Engineer: What is the target, and where does the binder sit?

Analyst: It is the delta subunit of the F0F1 ATP synthase from Mycoplasmopsis cynos, or possibly one domain of it. The site is a largely hydrophobic patch of helices and loops with a polar rim, and a 64-residue minibinder covers it with two helices and their connecting loop. All structures and binding changes here are computed predictions, not measurements.

Engineer: The target sequence is MYQKSHASAYAVAIFDIVQEEKEDKFKKLQNEFELLKEIIDSNPEFIDYLKNDSISETTRLETIDLAFKDFDWIITNTLKVVTIRKAITYLKKIIIEYLKLSNRHLKVRYIQVVSRLSIIRKATWRYKIKITKNHT

The starting binder is MRRKSSGEPLTEEERKFLSAIFKIAIILLDRGLGSYETLRELVEHLSEEFGDAVEEEFEAVISQ

Each variant is compared with the incumbent, the best design so far. What happens with binder mutation E49->W?

Analyst: E49, in the second helix, packs against target T59 and hydrogen-bonds to it. Tryptophan is expected to hurt badly. The variant has no reliable placement on the target, perhaps because a bulky ring cannot replace that close polar contact.

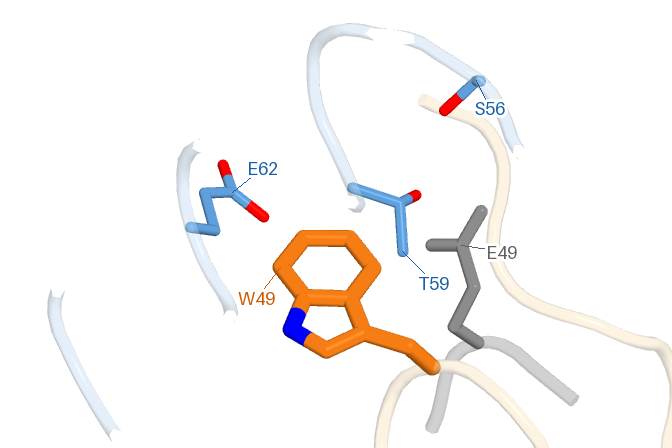
Binder mutation E49->W, with the old side chain in gray, the new one in orange and target S56, T59 and E62 in blue. Dashes in these pictures mark polar contacts in a single prediction; the text follows the consensus of the predictions, so the two can differ.

Engineer: What about F17->D, in the first helix?

Analyst: F17 lies against target Y49, I55, T59, R60 and T63. Predicted affinity stays about level, so the incumbent stands. Aspartate keeps only Y49 of those but hydrogen-bonds to target N52. Other contacts shift too, with the binder's loop reaching target D70, and these gains may offset the lost packing.

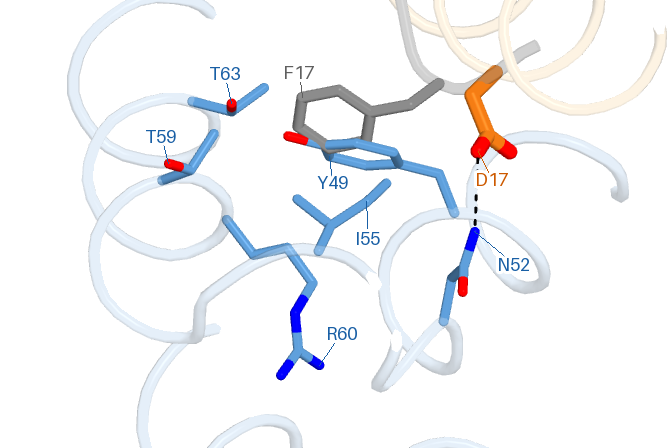
F17->D near target Y49, N52, I55, T59, R60 and T63.

Engineer: And A20->L?

Analyst: A20, also in the first helix, rests on target Y49. The variant ranks lower. Leucine keeps Y49 and adds target E45, and the backbone of binder S35 hydrogen-bonds to target D70. Those gains don't explain the drop, though the space may suit a small residue.

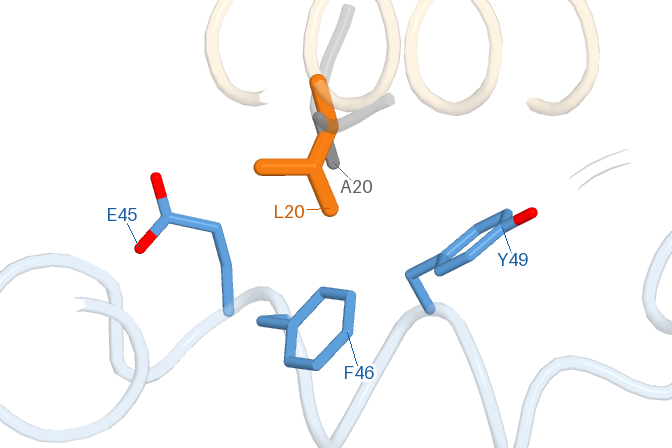
A20->L beside target E45, F46 and Y49.

Engineer: How does I27->M fare?

Analyst: I27, further along that helix, packs against target I39. Methionine is predicted to diminish binding. It touches the same residue, so the contacts offer no clear cause; a more flexible chain may cost more to hold still.

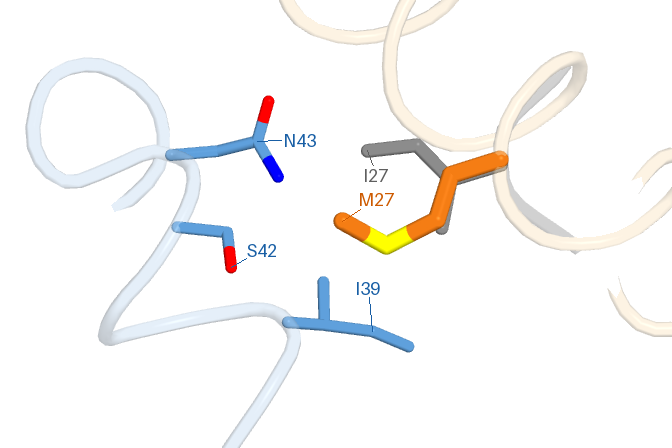
I27->M with target I39, S42 and N43.

Engineer: What does I21->M do?

Analyst: I21, in the first helix, only grazes target T63. Predicted affinity decreases, and the binder's position becomes uncertain. So light a contact hardly accounts for that, but isoleucine's branched shape may support the packing around it.

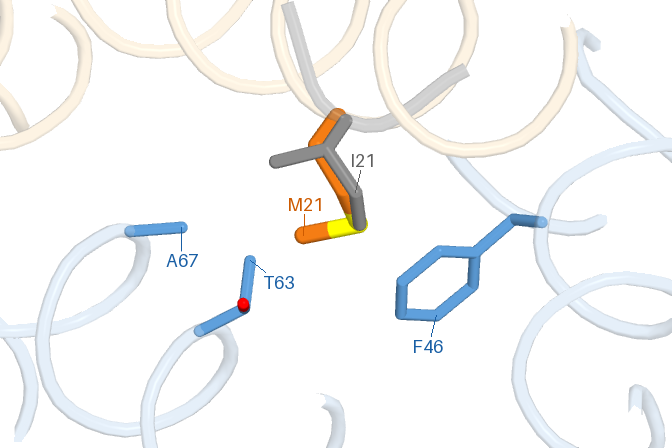
I21->M near target F46, T63 and A67.

Engineer: And K16->Q?

Analyst: K16 leans on target Y49 from the first helix. The variant ranks about the same. Glutamine makes no lasting contact with the target, which suggests the lysine contributes little.

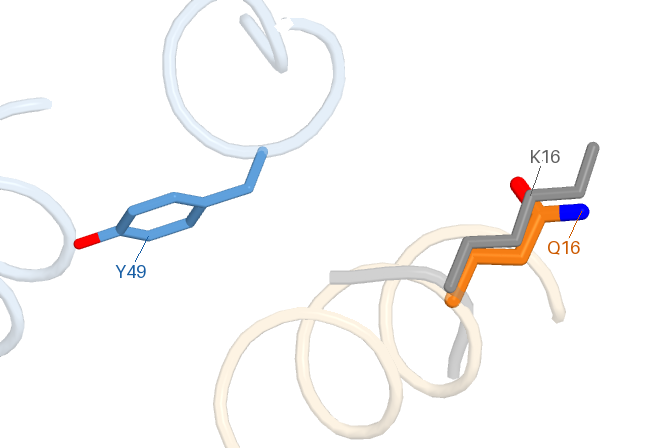
K16->Q next to target Y49.

Engineer: What about R31->Q?

Analyst: R31, at the end of the first helix, packs against target L35 and forms a salt bridge with target E38. This mutation is expected to hurt. No dependable binding arrangement emerges, plausibly because neutral, shorter glutamine cannot make the salt bridge.

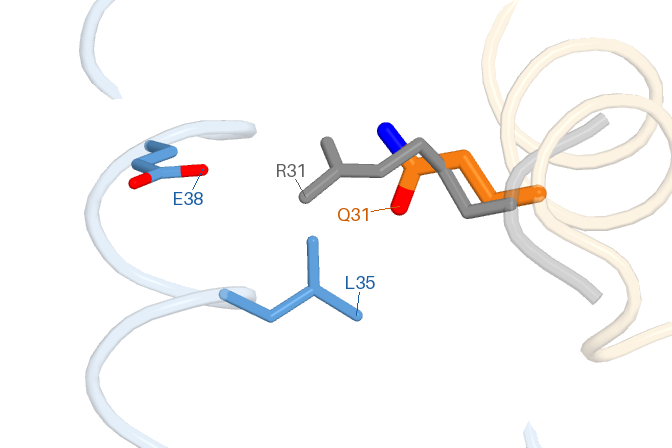
R31->Q with target L35 and E38.

Engineer: What happens with I24->D?

Analyst: I24, in the first helix, nestles among target I39, N43, F46 and F68. Predicted affinity falls sharply, and the complex has no well-defined geometry. A charge in this mostly hydrophobic pocket would probably give up its water with little in return.

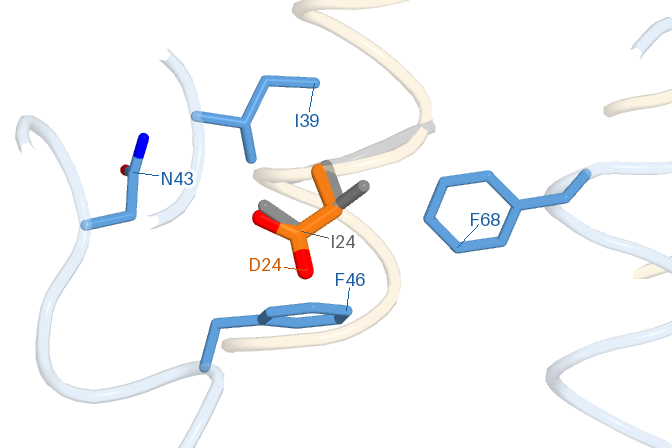
I24->D, overlaid on the incumbent's pose, among target I39, N43, F46 and F68.

Engineer: And I24->V?

Analyst: It trims a carbon from the isoleucine in that same pocket. Predicted binding is essentially unchanged, and the incumbent keeps I24. Valine loses target N43 but retains I39, F46 and F68, so the hydrophobic contacts seem to be what counts.

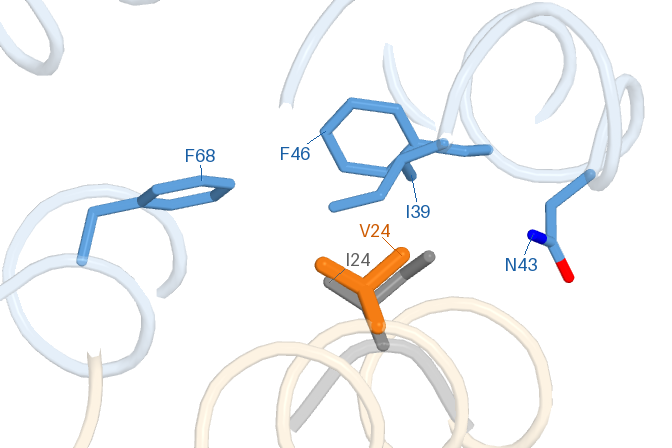
I24->V among target I39, N43, F46 and F68.

Engineer: How about L42->F?

Analyst: L42, in the second helix, sits against target L66. The variant ranks far lower and cannot be placed with confidence. Both side chains are hydrophobic, so the likelier problem is fitting a broad, rigid ring between helices.

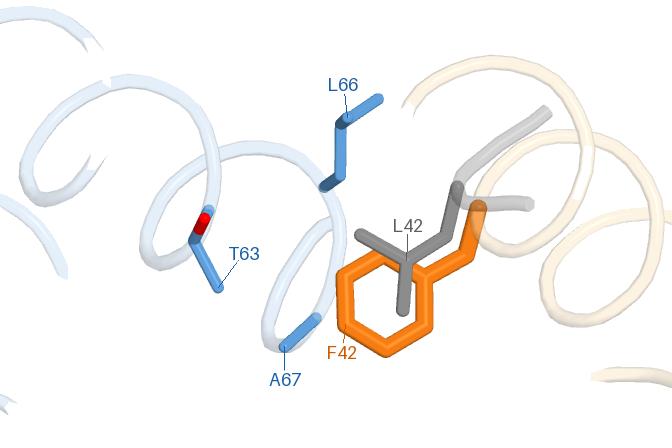
L42->F facing target T63, L66 and A67.

Engineer: And L46->F, one turn along?

Analyst: L46 just brushes target T63. Phenylalanine is predicted to diminish binding greatly. The binder's orientation is left unresolved; the ring may crowd the interface or disturb the packing of the binder's own helices.

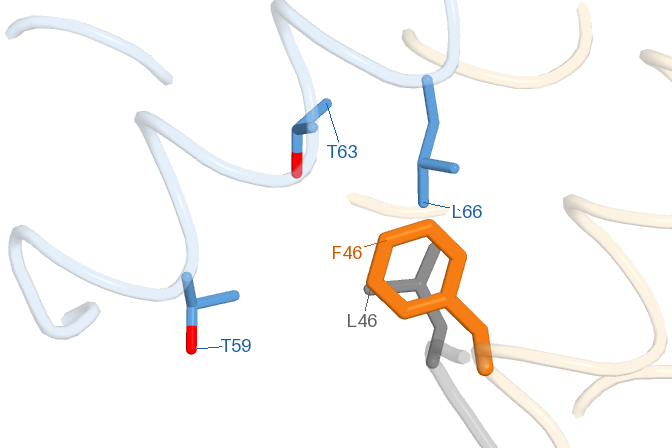
L46->F near target T59, T63 and L66.

Engineer: What does K16->M give?

Analyst: It replaces the lysine lying on target Y49 with an uncharged, hydrophobic chain. The ranking hardly moves, and K16 stays. Like glutamine, methionine finds no stable partner on the target, so this position appears tolerant.

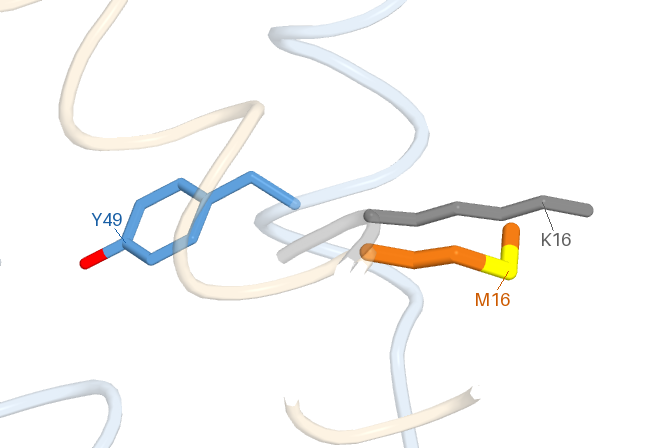
K16->M next to target Y49.

Engineer: What about I24->W?

Analyst: This puts the largest side chain where isoleucine meets target I39, N43, F46 and F68. It is expected to hurt severely, and no trustworthy pose results. With valine tolerated and aspartate disfavored, the pocket seems to need a residue both hydrophobic and compact.

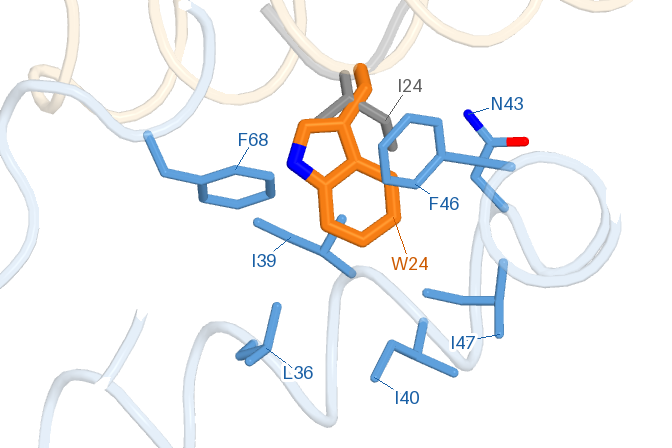
I24->W with surrounding target residues, including I39, N43, F46 and F68.

Engineer: And R31->M?

Analyst: The arginine touches target L35 and pairs with target E38. The methionine variant ranks lower, with its placement in doubt. Neither a polar nor a hydrophobic neutral residue substitutes for arginine, which points to the charge as the likely requirement.

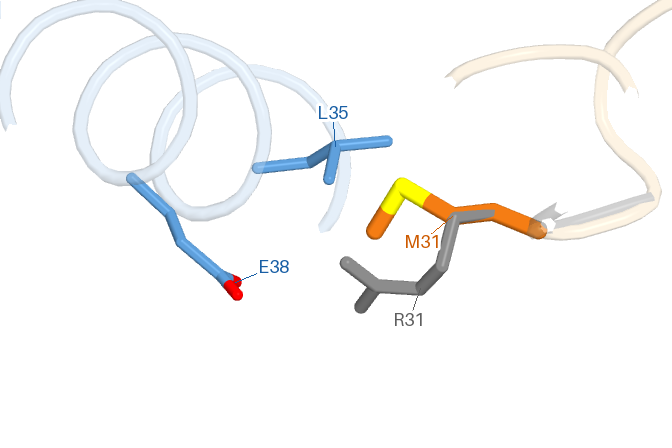
R31->M, overlaid on the incumbent's pose, with target L35 and E38.

Engineer: What happens with L33->R?

Analyst: L33, in the loop between the helices, packs against target L35 and F71. Arginine is predicted to boost binding greatly, and this variant becomes the incumbent. It keeps both contacts, packs against target E32, forms salt bridges with target E32 and D70, and hydrogen-bonds to the D70 backbone. Binder L42 also picks up target A67. Arginine probably suits this spot because its hydrocarbon stem does leucine's job while its charged tip reaches the acidic rim.

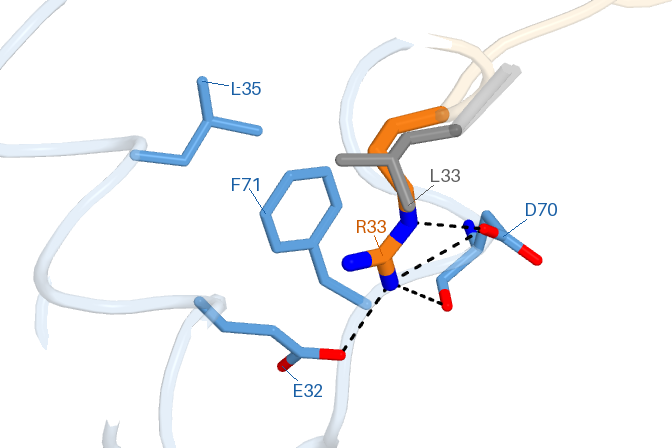
L33->R among target E32, L35, D70 and F71.

Engineer: With R33 in place, what does F17->Y do?

Analyst: In this incumbent, F17 contacts target Y49, I55, T59 and R60. Predicted affinity increases, so the incumbent now carries Y17 and R33. Tyrosine keeps Y49 and I55, trades T59 and R60 for D48 and N52, and hydrogen-bonds to N52. Binder A20 and I21 gain target F46, while some other contacts lapse, including binder I27 with target I39. Aspartate also bonded to N52 without a net gain, so the benefit may come from combining that bond with aromatic packing.

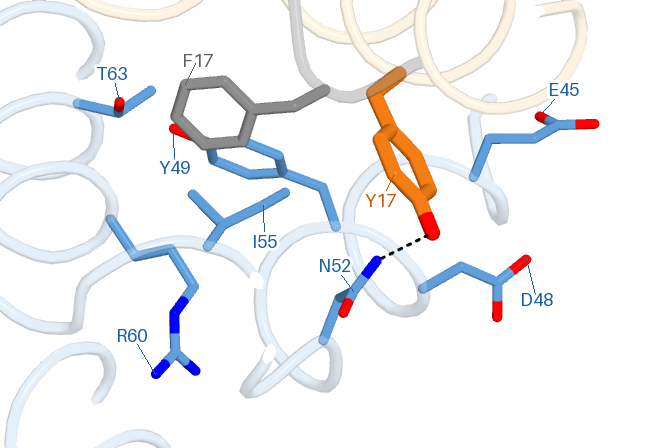
F17->Y with nearby target residues, including D48, Y49, N52, I55 and R60.

Engineer: And L46->R on that design?

Analyst: Here L46 makes only glancing contact with target Y49 and T63. The variant ranks far lower, with no convincing docked arrangement. Since phenylalanine is also strongly disfavored, the position may be too confined for a larger residue, and burying a charge could add to the cost.

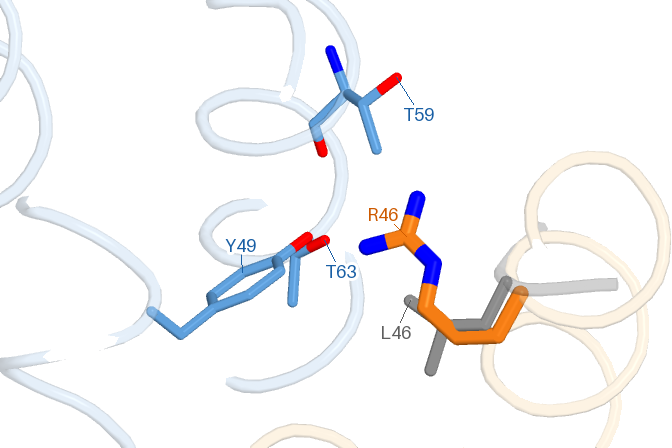
L46->R, overlaid on the incumbent's pose, near target Y49, T59 and T63.

Engineer: Which design is best overall?

Analyst: The one with L33->R and F17->Y. It ranks far higher than the start, and its interface is predicted with confidence.

Its sequence is MRRKSSGEPLTEEERKYLSAIFKIAIILLDRGRGSYETLRELVEHLSEEFGDAVEEEFEAVISQ

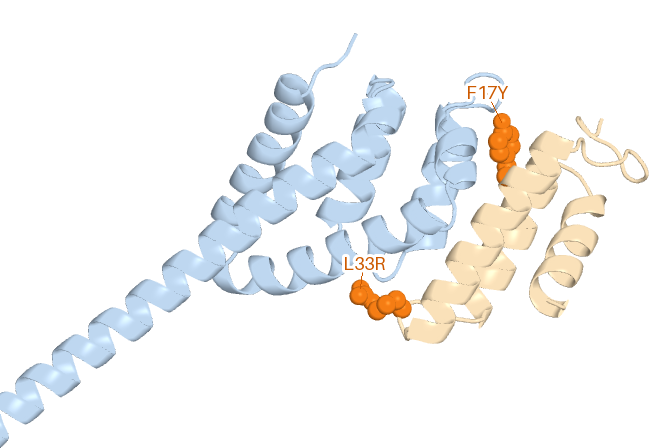
The final complex, with the target in pale blue, the binder in pale orange and the changed side chains, Y17 and R33, as orange spheres.

Engineer: So what does this target want from a binder?

Analyst: The predictions favor a compact hydrophobic center with matched polar groups around it. Binder position 24 needs something like isoleucine or valine against target I39, F46 and F68, with L28 covering the neighboring L35 and F71. Small A20, branched I21 and I27, and leucines at 42 and 46 are each preferred to the replacements tried.

At the rim, they favor arginine at binder 31 for target E38, arginine at 33 for target E32 and D70, tyrosine at 17 for target Y49, N52 and I55, and glutamate at 49 for target T59. Binder E41 pairs with target K69, H45 hydrogen-bonds to target T59 and T63, and F50 packs against target Y49 and I55, though these, like L28, are untested by mutation. Binder position 16 looks flexible in what it accepts.

They disfavor bulky rings at binder 24, 42, 46 and 49, aspartate at 24, arginine at 46, and losing the positive charge at 31. Even residues that scarcely touch the target, such as I21 and L46, can be costly to change.